User: What is the target, and where does the binder sit?

Expert: It is a nuclear transport factor 2 family protein from Actinospicaceae, or possibly one domain of it. The site consists mostly of strands, with aromatic and aliphatic side chains bordered by polar and charged ones. All structures and effects of sequence changes discussed here are computed, not measured.

User: Here are the starting sequences.

Target: MEGTQTEATQTEAAEDAALERYLGVWAIADDAKRHDAVAALWSADGVEFVEGARFEGRARIADRVKEAHDAFVATGRYIVGWDNDLSVHGDVLRFTIHLAEPVAGDRPGEVAWAARVFLLLDEHGLVQQSYQLTVKPLPVS

Binder, a 66-residue minibinder: RYVLWFESGGDEYPISAEKLEQYIAYLRDYIARKEASDRPRSKESLEALREWVEELEELLEEVRRR

Backbone model:
């Protein structure tokens, strides 16, 4: 039915936007653009959890995002991707994020790190809490 | 087993039981507050949160056996 279809489409658009913004935020090099992207993704009282480390509020989350970007993405060593495994349960999104080596010619980039992601959206479609739970650790050098 | 992002690709650092317990407590408190709220989350959202807590509790038991 057309009305039901419209409502479902609007809900799916908010979920897709959160997923897209989450996947993209780690690749932003510019400080001002990074802060804007964090504000467009996490709520003002949002919390990012990484293996039990806790980053409360947009300022702390932006610092966390910058640290990860500078360490793993800015150097060109890794590309952020995901496993195309999104599941949605009400306001909760579950999927797998990864860092992969860049594609070299026709060779696919090897996944070097992966984490299960839990996102909880608020009533405005912003992330109230996010959690990364590593399932494939980075190799020992 | 679960590890942190770090630049060296160094040793696997399993999440500490203490940090996992703190997060589980946070989630349980969050769920309780939202159930009592005059603006509760949907039943589907609350069930997904409870399932996440259960998954983390299983992980906590595994971490404690080490």
């Amino acid at each position: 039915m057309e009305g039901t279809q419209t409502e479902a489409t609007q809900t799916e658009a908010a979920e897709d936007a959160a997923l897209e913004r989450y996947l993209g935020v780690w690749a932003i090099a510019d400080d001002a653009k990074r802060h804007d992207a964090v504000a467009a993704l996490w709520s003002a009282d949002g919390v990012e959890f990484v293996e039990g480390a806790r980053f409360e509020g947009r300022a702390r989350i932006a610092d966390r995002v910058k640290e990860a970007h500078d360490a793993f993405v800015a150097t060109g060593r890794y590309i952020v991707g995901w496993d195309n495994d999104l599941s949605v349960h009400g306001d909760v999104l579950r999927f797998t994020i990864h860092l992969a080596e860049p594609v070299a010619g026709d060779r696919p980039g090897e996944v070097a790190w992966a984490a299960r992601v839990f996102l909880l959206l608020d009533e405005h479609g912003l992330v109230q809490q996010s959690y990364q739970l590593t399932v494939k650790p980075l190799p020992v050098s | 087993r679960y590890v942190l992002w770090f630049e060296s690709g160094g040793d696997e650092y399993p999440i500490s039981a203490e940090k996992l317990e703190q997060y589980i407590a946070y989630l349980r408190d969050y769920i309780a507050r939202k159930e009592a709220s005059d603006r509760p989350r949907s039943k589907e959202s609350l069930e997904a949160l409870r399932e996440w807590v259960e998954e983390l509790e299983e992980l906590l038991e595994e971490v404690r056996r080490r």

Each variant is compared with the reference, the best design so far. What does p.Lys19Met do in the binder's first helix?

Expert: It is predicted to boost binding, and this variant becomes the reference. Lysine meets only the target's Gly52, while methionine also reaches Glu51. An uncharged, flexible chain may lie more comfortably against this loop, though contacts elsewhere change too, including a lost hydrogen bond from binder Tyr23 to target Gln129.

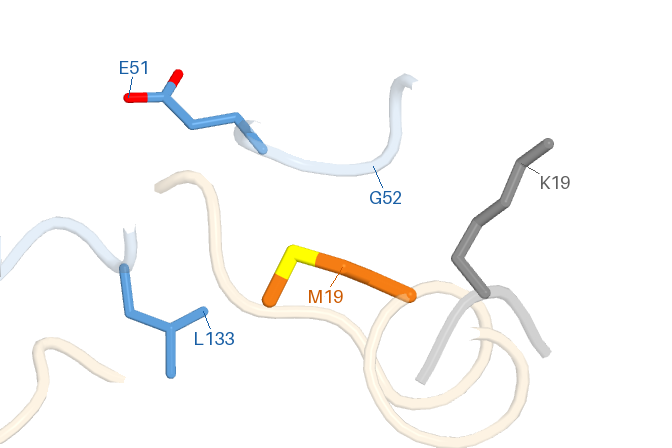
The p.Lys19Met replacement with target Glu51, Gly52 and Leu133, showing the old side chain in gray, the new in orange and target residues in blue. Each close-up shows one of several predicted models, with close polar atoms joined by dashes; the description keeps to bonds found in a majority of the models.

User: What about p.Pro14Tyr, in the loop before that helix?

Expert: The ranking is about level, so the reference stays. Proline rests against target Glu51. In a shifted pose, tyrosine instead meets Thr134, Val135 and Pro137, with a backbone hydrogen bond to Thr134. The new contacts bring no clear net gain.

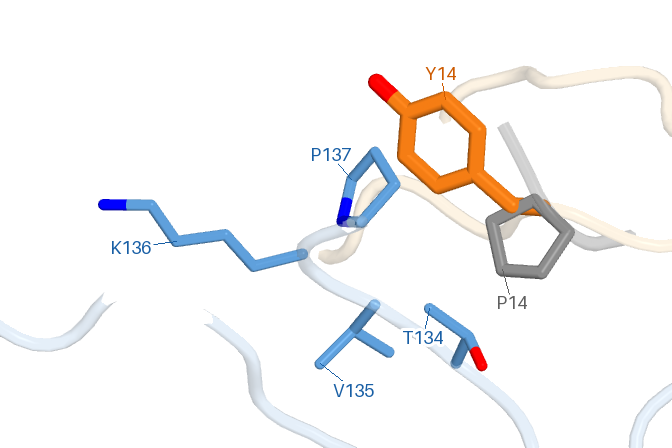
The p.Pro14Tyr replacement with target Thr134, Val135, Lys136 and Pro137.

User: And p.Leu56Asn in the second helix?

Expert: This variant ranks far lower. Leucine only grazes target Leu133, yet with asparagine the complex cannot be modelled reliably. So light a contact hardly explains the drop; the leucine may support the binder's own hydrophobic core.

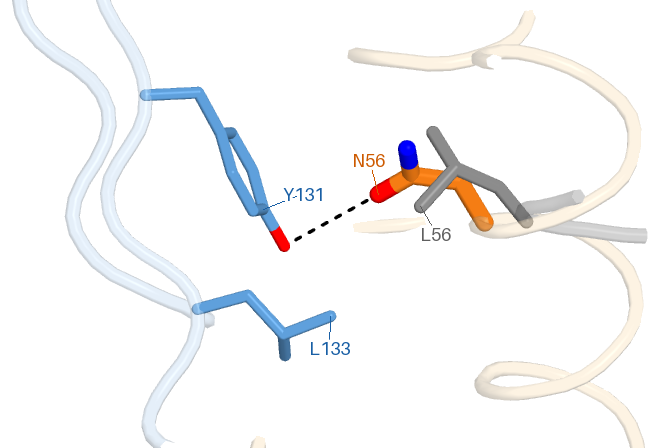
The p.Leu56Asn replacement with target Tyr131 and Leu133.

User: How does p.Leu27Met fare in the first helix?

Expert: It is predicted to diminish binding. Leucine sits against target Tyr131, and methionine adds Phe118 as the pose shifts. Branched leucine may fit this aromatic patch better despite its shorter reach.

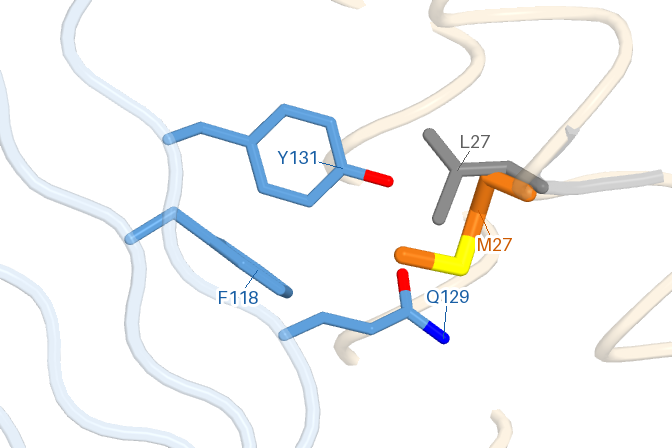
The p.Leu27Met replacement with target Phe118, Gln129 and Tyr131.

User: Suppose p.Arg1Val, at the N-terminus, comes with p.Ala48Leu in the second helix?

Expert: Together they rank much lower. Valine finds target Phe55, where arginine has no consistent partner, and position 48 trades target Val92 for His89. The binder moves, and its Glu44 and Ser45 lose hydrogen bonds to the target backbone at Gly90 and Asp91. Crowding by leucine is plausible, but this pair cannot separate the two effects.

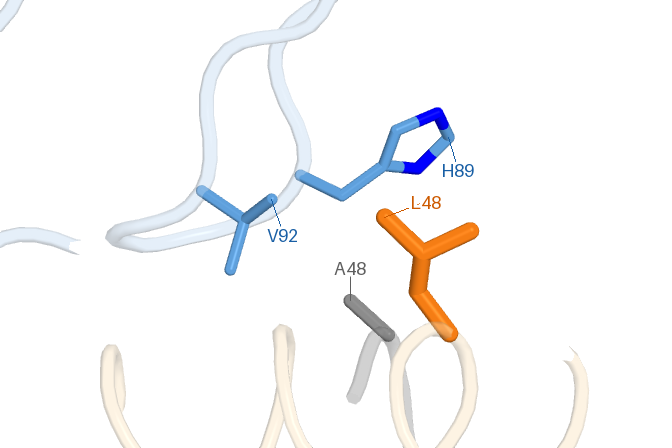
The p.Ala48Leu replacement with target His89 and Val92.

User: What happens with p.Glu55Leu, further along that helix?

Expert: Predicted binding is diminished. Glutamate forms a salt bridge with target Arg94, whereas leucine merely brushes Leu133. The binder's own Glu51 pairs with Arg94 instead, apparently without making up the loss.

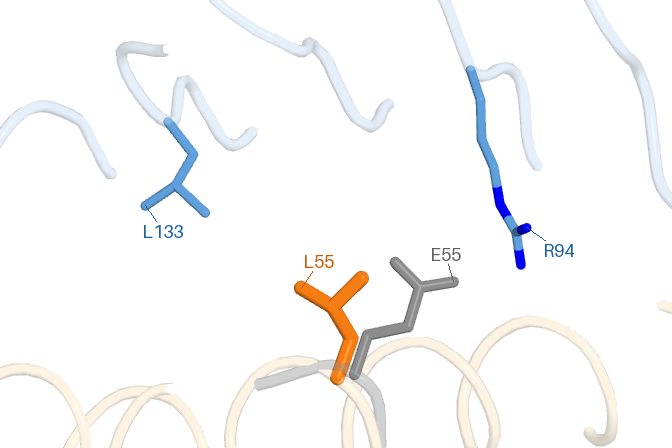
The p.Glu55Leu replacement with target Arg94 and Leu133.

User: And p.Val3Pro in the N-terminal loop?

Expert: It ranks lower. Valine lightly touches target Thr134, and proline is just as marginal against target Glu51. These contacts explain little, though proline may restrict the backbone unfavorably.

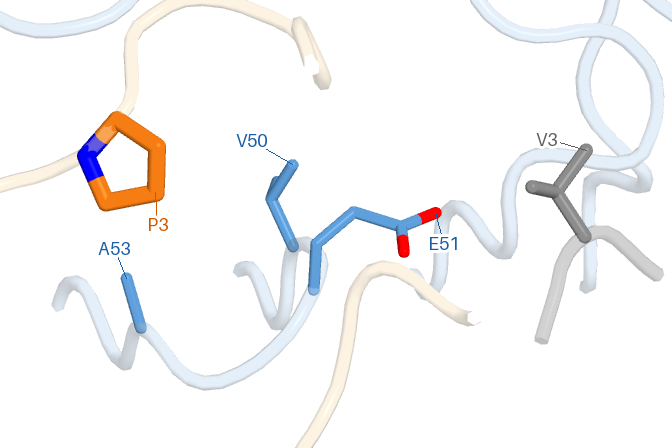
The p.Val3Pro replacement with target Val50, Glu51 and Ala53.

User: What if p.Pro14Tyr is combined with p.Trp52Phe in the second helix?

Expert: The pair is predicted to diminish binding sharply. In the reference, Pro14 meets target Glu51 and Trp52 spans target Phe118, Tyr131 and Leu133; the variant has no dependable placement. Since p.Pro14Tyr alone is about neutral, suspicion falls on phenylalanine, whose smaller ring may cover too little of this hydrophobic patch.

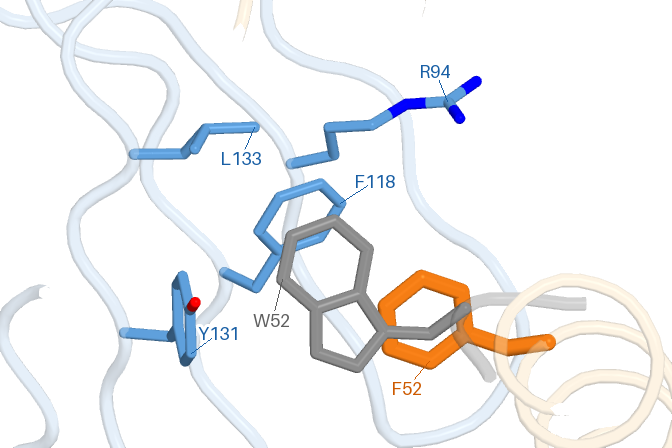
The p.Trp52Phe replacement with target Arg94, Phe118, Tyr131 and Leu133.

User: What does p.Ala48Leu do by itself?

Expert: It ranks far below the reference. Alanine nestles against target Val92, and with leucine the binder's position becomes uncertain. This replacement is therefore enough for a large drop, probably because the helix lies too close to the target for a bulky side chain.

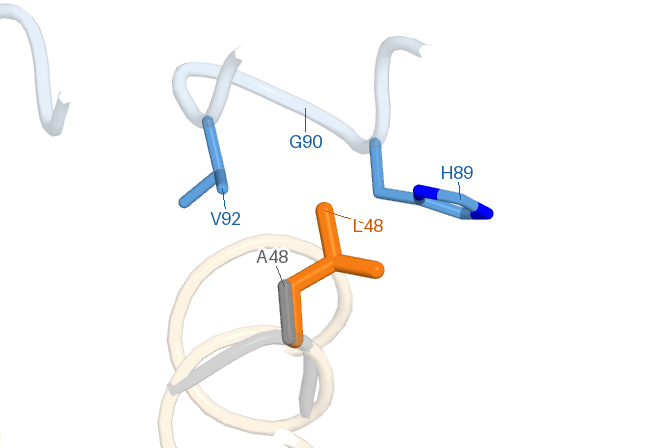
The p.Ala48Leu replacement with target His89, Gly90 and Val92.

User: How about p.Tyr26Trp in the first helix?

Expert: Binding is predicted to diminish greatly. Tyrosine fits among target Phe49, Arg54 and Gln129, while tryptophan yields no trustworthy arrangement. The larger ring may not fit, and it lacks the hydroxyl that suits these partly polar surroundings.

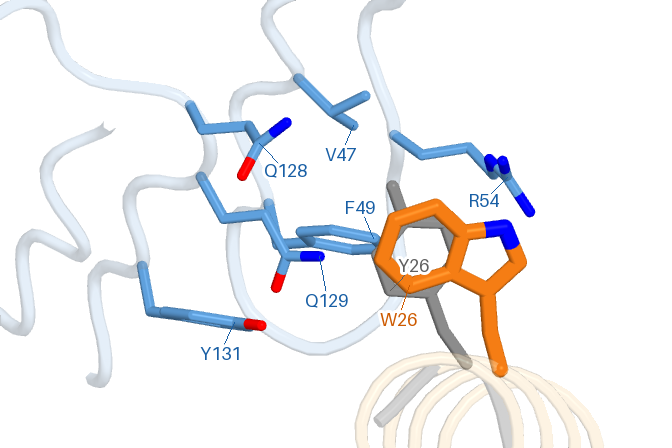
The p.Tyr26Trp replacement with target Val47, Phe49, Arg54, Gln128, Gln129 and Tyr131.

User: And p.Asp11Gln in the N-terminal loop, together with p.Ser45Thr in the second helix?

Expert: This variant ranks higher and becomes the reference, carrying both replacements along with Met19. Aspartate skims target Val140, while glutamine has no lasting contact. Threonine keeps serine's hydrogen bond to the backbone of target Asp91 but loses the other bond to that residue. The contacts do not explain the gain, and neither replacement can be credited alone.

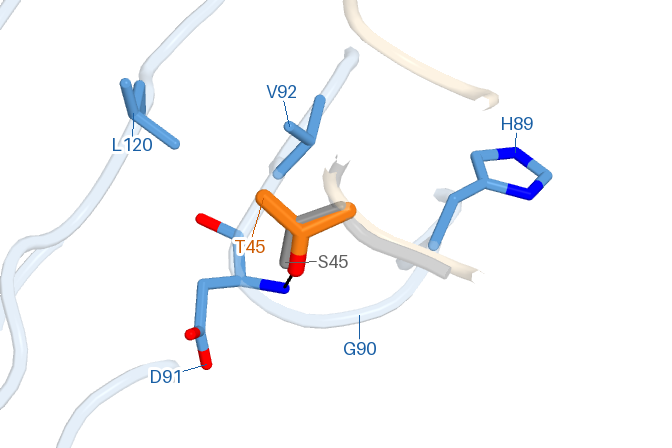
The p.Ser45Thr replacement with target His89, Gly90, Asp91, Val92 and Leu120.

User: What does p.Tyr2Met do near the N-terminus?

Expert: Predicted binding is essentially unchanged, and the reference stands. Tyrosine lies against target Thr134, whereas methionine reaches the target's Trp26, Ala68 and Leu99. Meanwhile, binder Val3 loses target Pro137. This end of the binder seems able to settle in different places with little consequence.

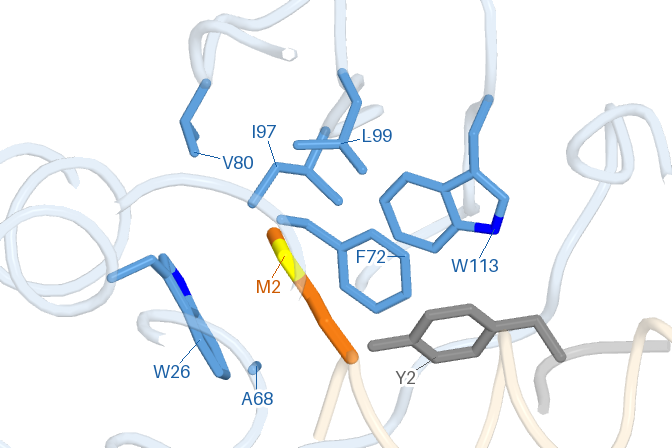
The p.Tyr2Met replacement with target Trp26, Ala68, Phe72, Val80, Ile97, Leu99 and Trp113.

User: What about p.Pro14Val with p.Trp52Arg?

Expert: The combination ranks far lower. In the reference, Pro14 only grazes target Gly52, but Trp52 covers target Arg94, Phe118, Tyr131 and Leu133. The variant cannot be placed with confidence. Arginine would put a positive charge on a hydrophobic patch beside Arg94, a likely cause, although valine may contribute.

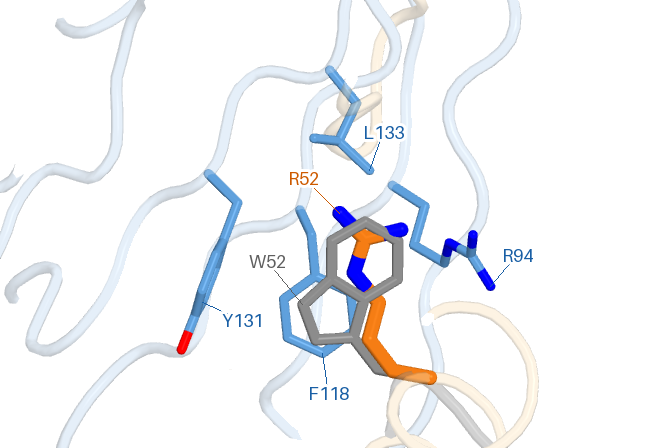
The p.Trp52Arg replacement with target Arg94, Phe118, Tyr131 and Leu133.

User: And p.Leu56Gly in the second helix?

Expert: It is predicted to diminish binding severely. The faint contact with target Leu133 disappears, the pose shifts, and binder Val3 leaves target Pro137. Both glycine and asparagine remove hydrophobic bulk and favor helices less than leucine does, which suggests a structural role for Leu56.

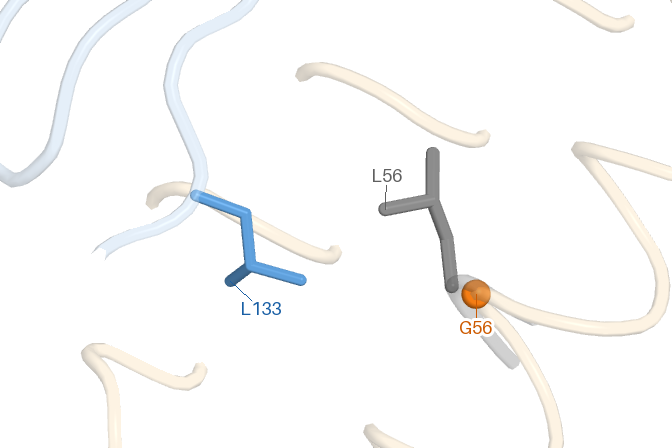
The p.Leu56Gly replacement with target Leu133.

User: How do p.Glu55Ala and p.Leu59Tyr fare together in that helix?

Expert: They rank lower. Alanine gives up the salt bridge to target Arg94, while tyrosine makes fuller contact with target Leu133 than leucine does, and the pose moves. The drop agrees with p.Glu55Leu in suggesting that the acid matters, but tyrosine's share is unresolved.

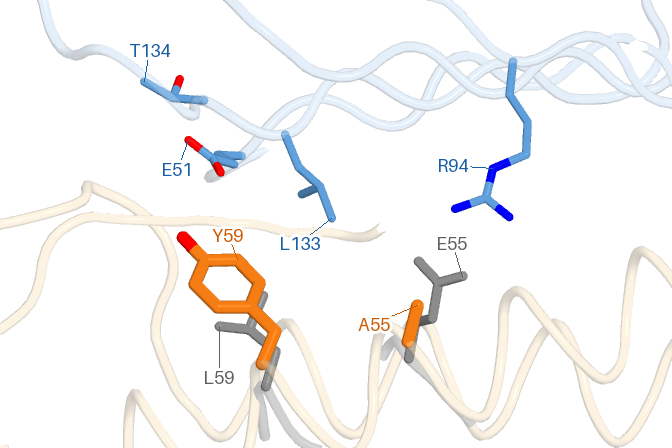
The p.Glu55Ala and p.Leu59Tyr replacements with target Glu51, Arg94, Leu133 and Thr134.

User: What about p.Tyr23Asn in the first helix with p.Glu44His in the second?

Expert: The ranking hardly moves, so neither is kept. Asparagine retains tyrosine's contact with target Phe49 but loses Tyr131, and histidine, like glutamate, just brushes target His89 and Gly90. Both positions may be tolerant, unless opposing effects cancel.

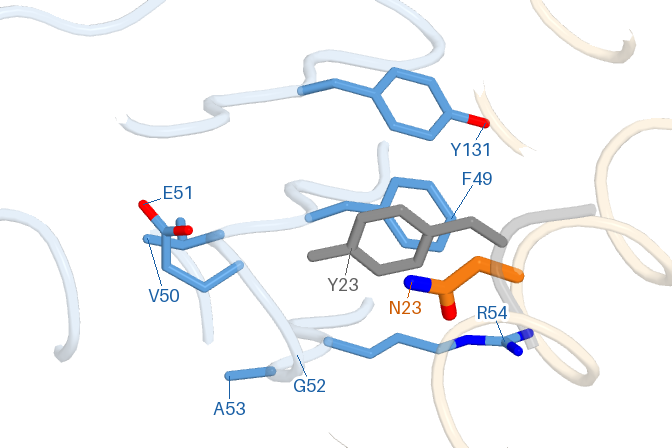
The p.Tyr23Asn replacement with target Phe49, Val50, Glu51, Gly52, Ala53, Arg54 and Tyr131.

User: Which design is best overall?

Expert: The one carrying p.Asp11Gln, p.Lys19Met and p.Ser45Thr. It ranks far higher than the starting design and its interface is predicted with confidence, though whether it really binds is unknown.

Its sequence: RYVLWFESGGQEYPISAEMLEQYIAYLRDYIARKEASDRPRSKETLEALREWVEELEELLEEVRRR

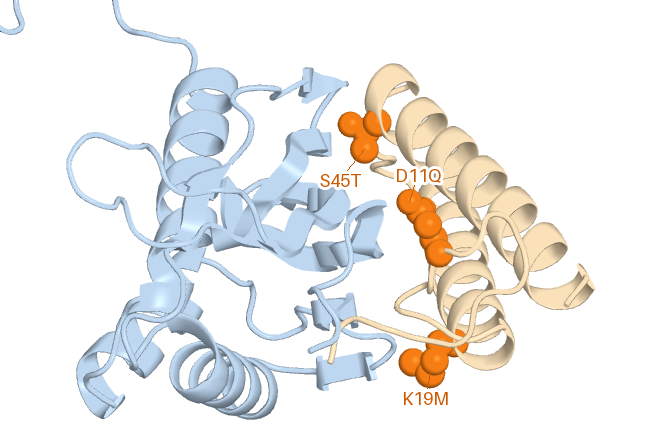
The whole final complex, with the target in pale blue, the binder in pale orange and side chains that differ from the start as orange spheres.

User: What does this target want from a binder?

Expert: The predictions favor two helices laying well-fitted hydrophobic side chains across the strands. In the first, binder Tyr26 lies among target Val47, Phe49, Arg54 and Gln129 and hydrogen-bonds to Gln128. Binder Leu27 meets target Tyr131, and uncharged Met19 sits by target Gly52. In the second, they favor a broad ring like Trp52 over target Phe118, Tyr131 and Leu133, a small residue like Ala48 against target Val92, and Leu56, probably for the binder's own fold.

Polar contacts border this patch. The predictions favor an acid at binder position 55 for target Arg94, and the best design has Thr45 bonded to the backbone of target Asp91. Binder Arg41 also forms a salt bridge with Asp91, while Tyr30 and Leu49 cover target Leu120, though no variant tests those three positions.

The predictions argue against extra bulk at binder positions 26 and 48, methionine at 27, proline at 3, losing the acid at 55 or the leucine at 56 and, from paired replacements only, a smaller ring or positive charge at 52. Additional contacts alone do not reliably raise the ranking.